The target is a rhodanese-like domain-containing protein from Sphingomonadales.

Target sequence: MPRLLSLTLALALATLAAAQTAAAQPANPQIDYGAFVKLAQQLEPVRAAHRLPWVEFARRARADGALLLDARSERAFNLGHIRGAVNLPFSDFTEAALRDAIGADRGRPIYIYCNNNFTDNRAPVVTKRIDMALNIPTFVNLHGYGYANVWELADLVSTAQLGPDWVANAG

Starting nanobody, numbered sequentially along the chain: QVQLVESGGGLVQVGGSLRLSCVVSGSISSRATFGWYRQAPGKRREMVADIYSGGVTDYAGSVKGRFTISRDNAKKTSYLQMNNVKPEDTGVYYCRLNSARSYWGQGTQVTVSS

Here is the predicted structure of the unmutated complex.
Amino acid sequence: MPRLLSLTLALALATLAAAQTAAAQPANPQIDYGAFVKLAQQLEPVRAAHRLPWVEFARRARADGALLLDARSERAFNLGHIRGAVNLPFSDFTEAALRDAIGADRGRPIYIYCNNNFTDNRAPVVTKRIDMALNIPTFVNLHGYGYANVWELADLVSTAQLGPDWVANAG
Amino acid sequence: QVQLVESGGGLVQVGGSLRLSCVVSGSISSRATFGWYRQAPGKRREMVADIYSGGVTDYAGSVKGRFTISRDNAKKTSYLQMNNVKPEDTGVYYCRLNSARSYWGQGTQVTVSS
């Protein structure tokens, strides 16, 4: 009888110690890492269906009612961008900022590009790590804010190939 | 309801100067781009200049160095300063605002005479 009580008490103490070592910092209710991961995973096939070659991308981006969105820094945008792009840096994305830039129509077609669409690999289009390309978080964030009609430039091009469609300020 | 009203057009002598204005009424995005376009008789409307929300400008090659686009965000106004004008600059000048959609003014006539 006393050895069985000692074993059950030892198991209770081991489980309590394990719970104490598992104690973590309080959750931040304004950050949901797991929801981001789930959303990004769910969106992978959606993104695959929403990629356009340059000619079609440019044609659609110029249509009335479309938004060509450049989520790069203001400095990179000012040095060079695709003609007609609206700059809203990714770091500035909020509900209010997106509503100001995009407007009220959640169905508005949005066309995105980033540095990794360019072969140049120099300012203002320095290549980022392929798993850190800005189009990835931009696509996921736009969907998370309720803007689902998002289309990504598929092609890898040079600024020279864009010709008059590339606006350069460092002439 | 967004409306654009151009003003400042008229007759100008070759080599002279003229300043166009475009005033916007209604609510617009702080990220909107102002543009100026022109159309000569029998020709397609062509881009003259764009000014982006951060102040970056883009010009047609035919006007670069002679025309200057500017904007006053507090007044919701864009300006096109036309210097050293040429006969080829004759046409109807349209203000464009690229915001939630494209908005266009009704145009202002510029006529360059010798």

Nothing here rests on measurement: every structure and every effect on binding is a computed prediction.

If the binder's isoleucine 28 were changed to phenylalanine and its asparagine 98 to histidine, predicted binding would improve. In CDR1, Ile28 grazes the target's Asp100, whereas Phe28 finds no steady partner. In CDR3, light contact shifts from the target's Gly84 to its Val86 and Arg108. Elsewhere, the binder's Ser29 and Ser30 lose hydrogen bonds to the target's Asp100, its Arg31 gains a salt bridge to that aspartate, and its Tyr52 and Val56 settle against the target's Val167. The new charge pair and packing may outweigh the losses, though neither replacement can be credited alone. Both enter the incumbent, the best design so far.

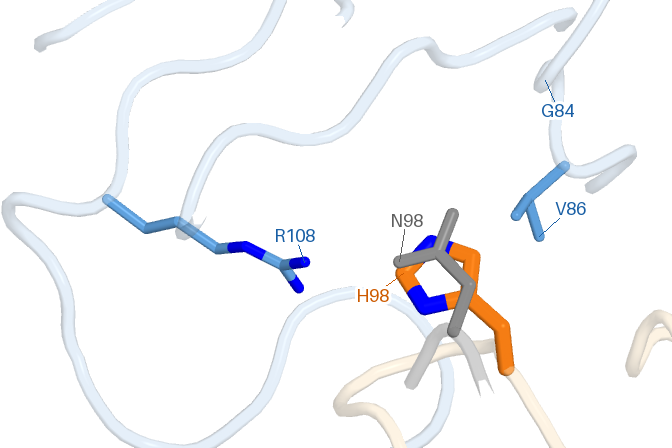
Asparagine 98 to histidine beside the target's Gly84, Val86 and Arg108, with the old side chain gray, the new one orange and target residues blue. In every panel, a dashed line is a polar contact in that particular model; the discussion ignores those that don't recur across predictions.

With the binder's serine 102 changed to aspartate, the modelled interaction is favoured over the incumbent's. Neither side chain holds a steady target contact from this CDR3 position. The binder's Val56 gains packing against the target's Asn78, but the contacts offer no direct explanation for the improvement. Asp102 is carried forward.

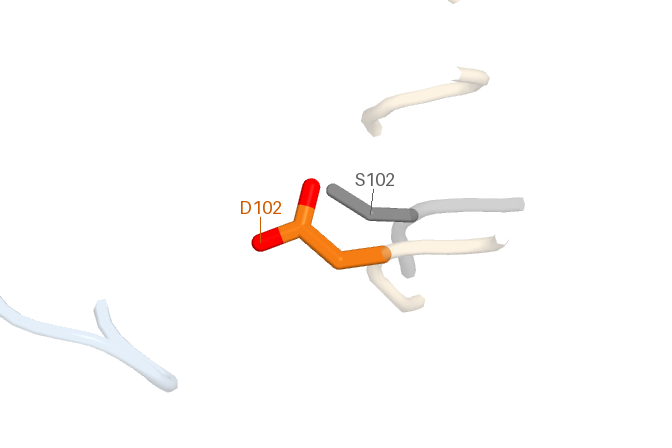
Serine 102 to aspartate, with no target residue near enough to draw.

When aspartate 58 to asparagine and alanine 100 to serine are introduced into the incumbent, predicted binding declines sharply. In CDR2, the neutral Asn58 still rests on the target's Val167 but cannot form the aspartate's salt bridge with the target's Arg83. In CDR3, Ser100 keeps a backbone hydrogen bond to the target's Arg108 and loses the one to the backbone of its Ala101. Either replacement could be responsible, and both are dropped.

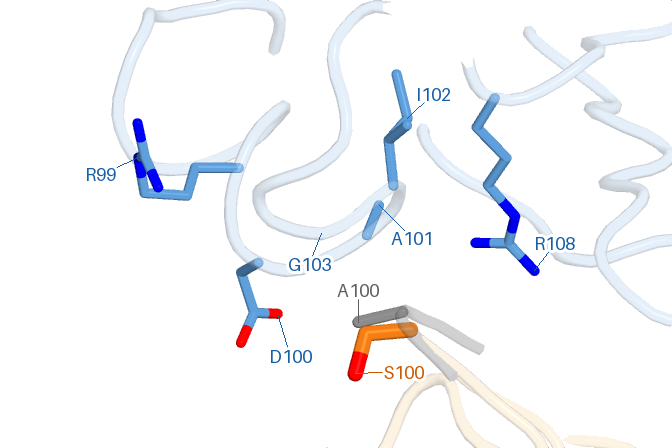
The binder's alanine 100 to serine, beside target residues Arg99 through Gly103 and Arg108.

Changing the binder's serine 29 to arginine together with tyrosine 52 to serine seems, in the prediction, to hurt binding badly. In the incumbent, Ser29 hydrogen-bonds to the target's Asp100. Tyr52, in CDR2, lies against the target's Phe77, His81, Gly84 and Val167 and hydrogen-bonds to the Gly84 backbone. The variant has no reliable bound arrangement. Loss of the ring is a plausible cause, but this round cannot separate the replacements, and neither is kept.

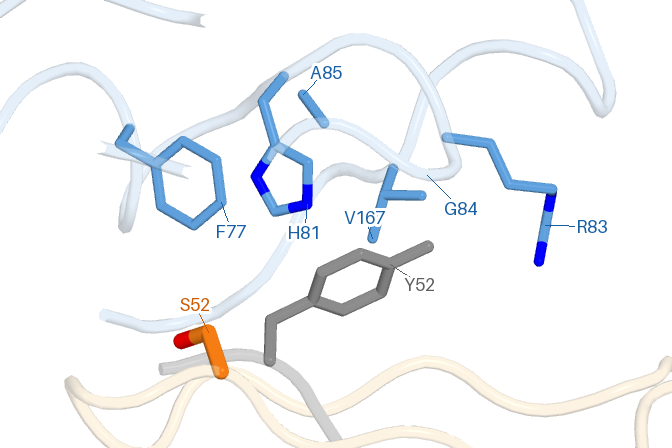
Tyrosine 52 to serine among the target's Phe77, His81, Gly84 and Val167.

Once the binder's tyrosine 52 is changed to threonine alone, binding is expected to fall far below the incumbent's. Again the complex cannot be modelled with confidence. Threonine retains a hydroxyl, but it is probably too short to reach the target's Gly84 backbone or to cover the surface around Phe77 and His81 as an aromatic ring does. Tyr52 stays.

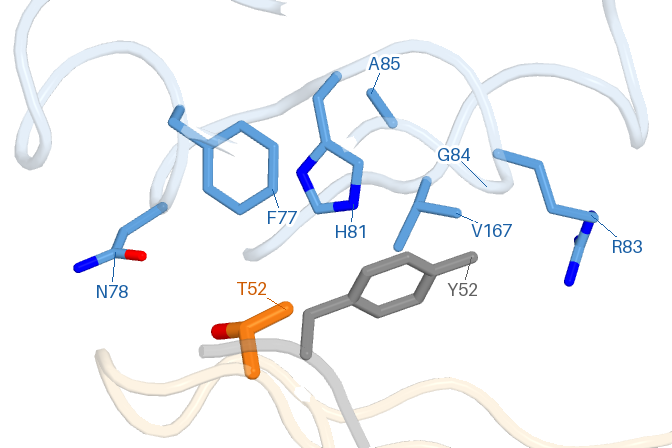
Tyrosine 52 to threonine, with the target's Phe77, Asn78, His81, Gly84 and Val167.

Changing the binder's serine 99 to proline appears to impair predicted binding severely. Ser99 hydrogen-bonds to the target's Arg108 through its backbone, so the shape of CDR3 probably matters more here than the side chain. Proline restricts backbone angles and may prevent that shape. No dependable docking emerges, and the incumbent stands.

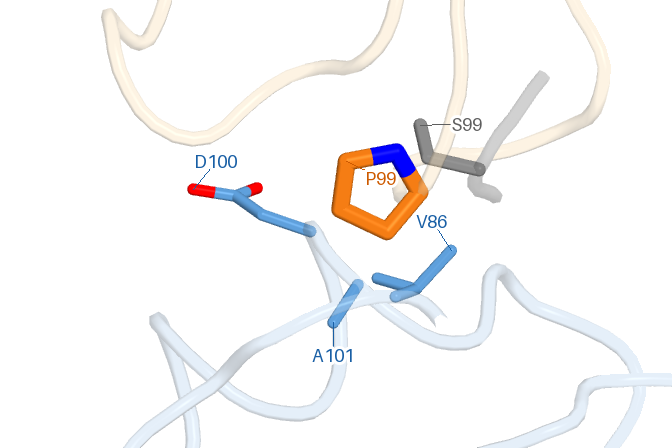
Serine 99 to proline near the target's Val86, Asp100 and Ala101.

If the binder's aspartate 58 were changed to alanine and its histidine 98 to lysine, predicted binding would be heavily compromised. Ala58 keeps contact with the target's Val167 but gives up the salt bridge to Arg83. His98 brushes the target's Ala66, Leu67, Gly84, Val86 and Arg108, while Lys98 brushes only Gly84, and its positive charge may sit poorly near the arginine. The binder's Ala100 also loses its backbone bond to the target's Ala101. Both variants lacking Asp58 fare badly, which suggests that its charge is useful, although each carries a second replacement. The pair is discarded.

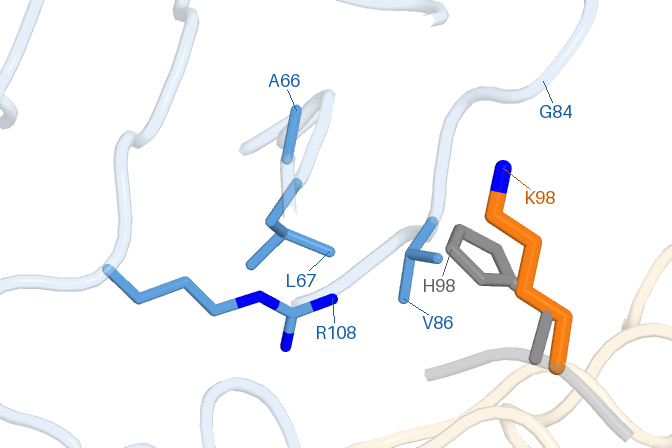
Histidine 98 to lysine beside the target's Ala66, Leu67, Gly84, Val86 and Arg108.

With the binder's tyrosine 52 changed to arginine, the computed interaction is strongly disfavoured, and no credible placement on the target remains. Arginine has the length that serine and threonine lack, but it is flexible and charged. The patch around the target's Phe77 and His81 therefore seems to need a flat aromatic face as well as reach. The incumbent is unchanged.

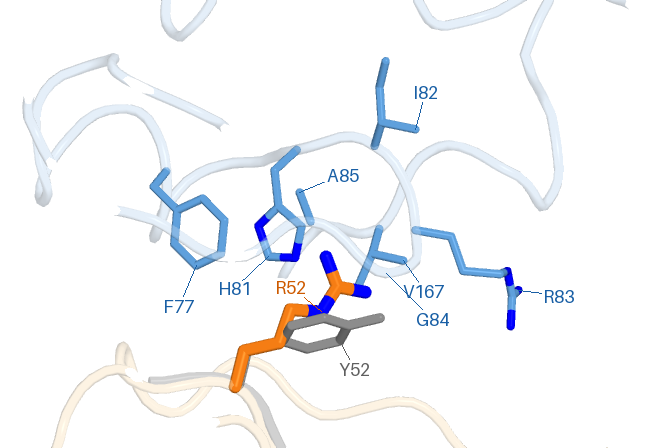
Tyrosine 52 to arginine, laid onto the incumbent's pose, with the target's Phe77, His81, Gly84 and Val167.

When serine 53 to asparagine is introduced into the incumbent's CDR2, predicted binding declines steeply. Ser53 lightly touches the target's Phe77 and Asn87. The longer amide also reaches the target's Glu74 and Asn78, yet makes no firm contact. Meanwhile, the binder's Arg31 moves its salt bridge from the target's Asp100 to Asp92. A polar group lodged here without a good hydrogen-bond partner may be costly, but the contacts leave the cause uncertain. Serine is retained.

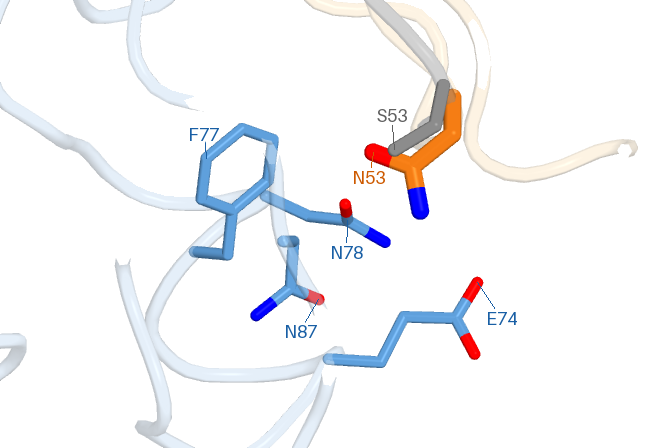
Serine 53 to asparagine among the target's Glu74, Phe77, Asn78 and Asn87.

Changing the binder's glycine 54 to isoleucine seems to do great harm to modelled binding. Gly54 just meets the target's Asn78, and with isoleucine the binder's position becomes uncertain. A bulky branched side chain may crowd this close approach, or the CDR2 turn may need backbone angles that glycine adopts most easily. The replacement is set aside.

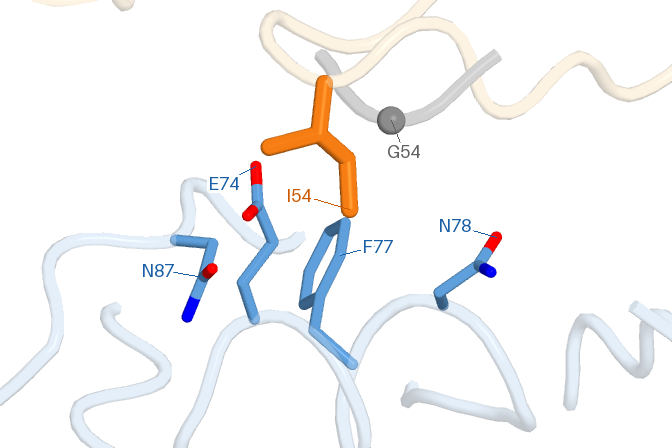
Glycine 54 to isoleucine near the target's Glu74, Phe77, Asn78 and Asn87.

Once the binder's arginine 31 is changed to proline and its threonine 33 to leucine, binding is expected to decrease greatly. Arg31 lies against the target's Leu88 and pairs with its Asp100, while Thr33 skims the target's Ala85. The variant yields no trustworthy complex. Proline removes the charge and stiffens CDR1, and leucine adds bulk, so either could be the cause. Neither is adopted.

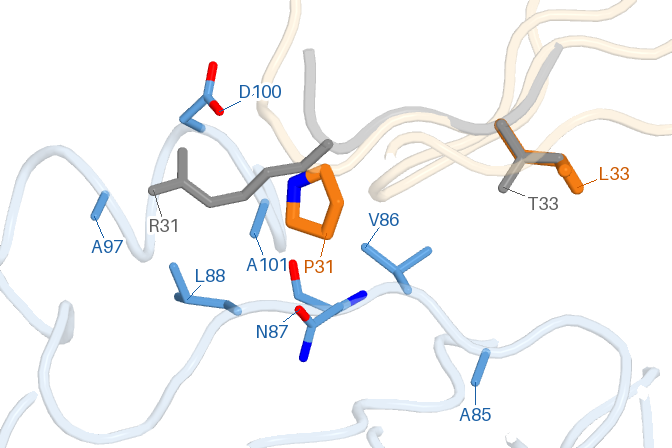
Arginine 31 to proline and threonine 33 to leucine, laid onto the incumbent's pose, with the target's Ala85, Leu88 and Asp100.

Changing the binder's serine 53 to proline appears to weaken predicted binding drastically, leaving no well-defined docking. Serine's contacts with the target's Phe77 and Asn87 are slight, so their loss seems an insufficient explanation. More likely, proline distorts the loop immediately beside the binder's Tyr52. The incumbent remains.

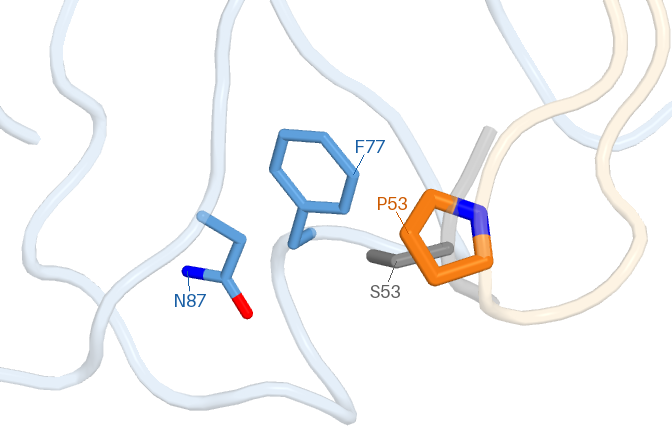
Serine 53 to proline beside the target's Phe77 and Asn87.

If the binder's serine 99 were changed to glycine, predicted binding would improve. The backbone hydrogen bond to the target's Arg108 persists and no new contact appears, so the contacts alone do not account for the gain. Taken with the proline result, it suggests that CDR3 benefits from backbone freedom at this position. Gly99 joins the incumbent.

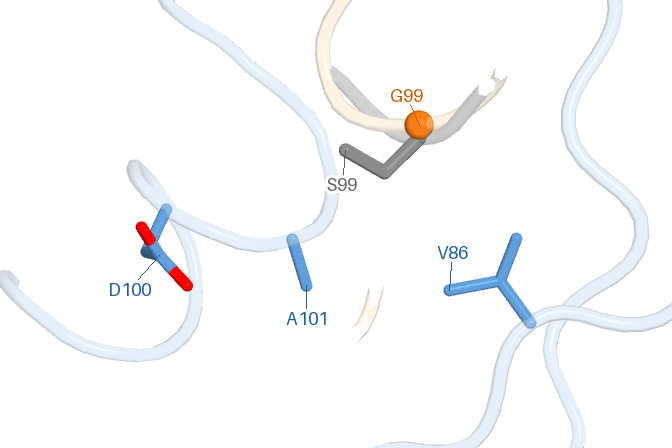
Serine 99 to glycine near the target's Val86, Asp100 and Ala101.

With the binder's serine 53 changed to valine, the modelled interaction is essentially unaffected. Valine packs against the target's Phe77, which serine only grazes. The binder's Arg31 gains a hydrogen bond to the backbone of the target's Asn87 and again trades the target's Asp100 for Asp92. Since that trade is tolerated here, it probably does not by itself explain the asparagine result. Position 53 seems to accept a compact side chain that leaves the backbone undisturbed. With no advantage from valine, Ser53 stays.

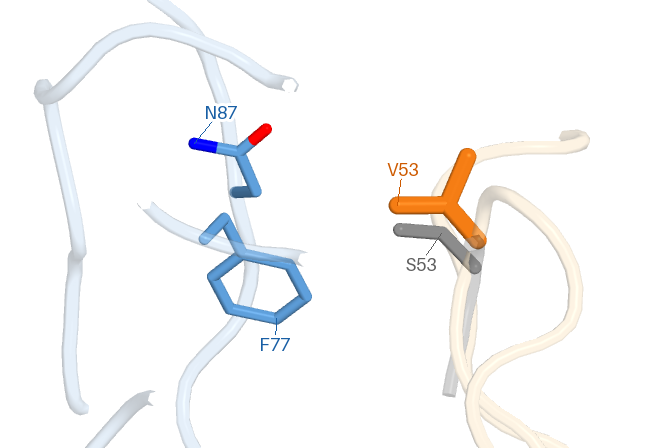
Serine 53 to valine beside the target's Phe77 and Asn87.

When glycine 55 to aspartate is introduced into the incumbent, predicted binding holds about steady. Neither residue makes a lasting target contact from this CDR2 position, so the carboxylate probably faces solvent. The backbone bond between the binder's Ala100 and the target's Ala101 disappears without evident cost, suggesting that its loss alone does not explain the earlier declines. Gly55 is kept.

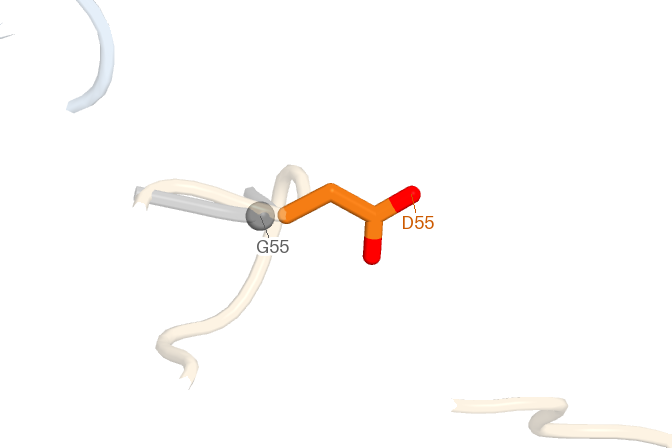
Glycine 55 to aspartate, with no target residue close enough to show.

Changing the binder's tyrosine 52 to arginine along with aspartate 102 to serine seems to damage predicted binding severely, and no convincing complex forms. The tyrosine's packing and its hydrogen bond to the target's Gly84 are forfeited, while Asp102 has no steady contact to lose. Arg52 alone already produces a large decline and is probably sufficient here, although the return to serine also undoes an earlier gain. Both replacements are rejected.

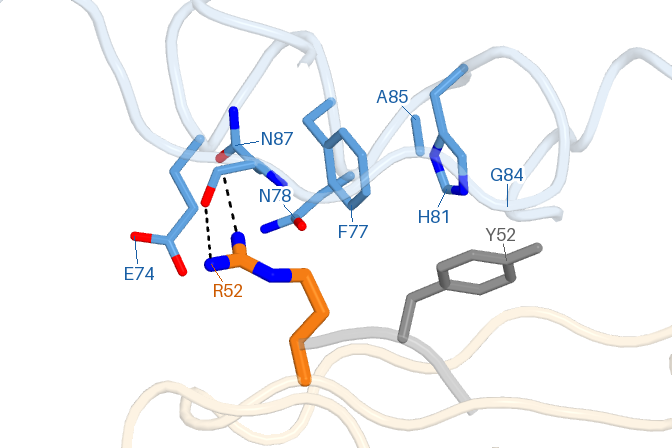
Tyrosine 52 to arginine, with the target's Phe77, Asn78, His81, Gly84 and Asn87.

The best design overall is thus the incumbent carrying Phe28, His98, Gly99 and Asp102. It is predicted to bind far better than the starting nanobody, with a confidently modelled interface.

Final sequence: QVQLVESGGGLVQVGGSLRLSCVVSGSFSSRATFGWYRQAPGKRREMVADIYSGGVTDYAGSVKGRFTISRDNAKKTSYLQMNNVKPEDTGVYYCRLHGARDYWGQGTQVTVSS

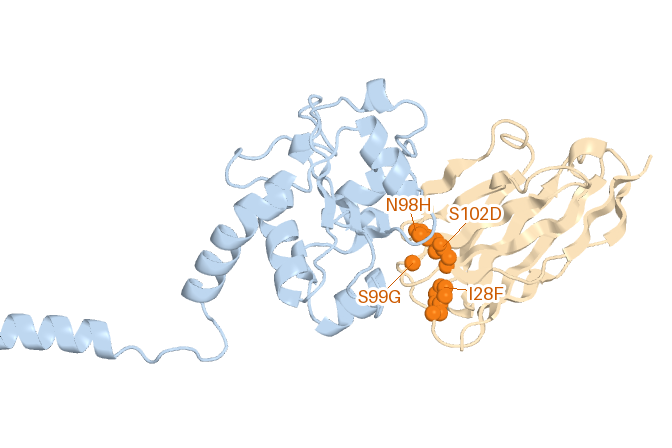
The whole final complex, with the target pale blue, the binder pale orange and side chains that differ from the start as orange spheres.

Against this target, the predictions favour above all a tyrosine at binder position 52, covering the target's Phe77, His81, Gly84 and Val167 and hydrogen-bonding to the Gly84 backbone. Around it, they favour serine or valine at 53, glycine at 54, and Val56 against the target's Asn78, His81 and Asn169. The binder's Asp58 rests on the target's Val167 and seems worth keeping, though its salt bridge to Arg83 is absent from the final model. In CDR1, the target's Asp100 is met by a hydroxyl at 29 and an arginine at 31, which also packs against the target's Leu88. In CDR3, the backbone of Gly99 and Ala100 engages the target's Arg108, and Asp102 helps for reasons the contacts do not reveal. Phe28 and His98 are supported only as a pair. The predictions argue against short or charged substitutes at binder position 52, asparagine at 53, bulk at 54, and proline at 53 or 99.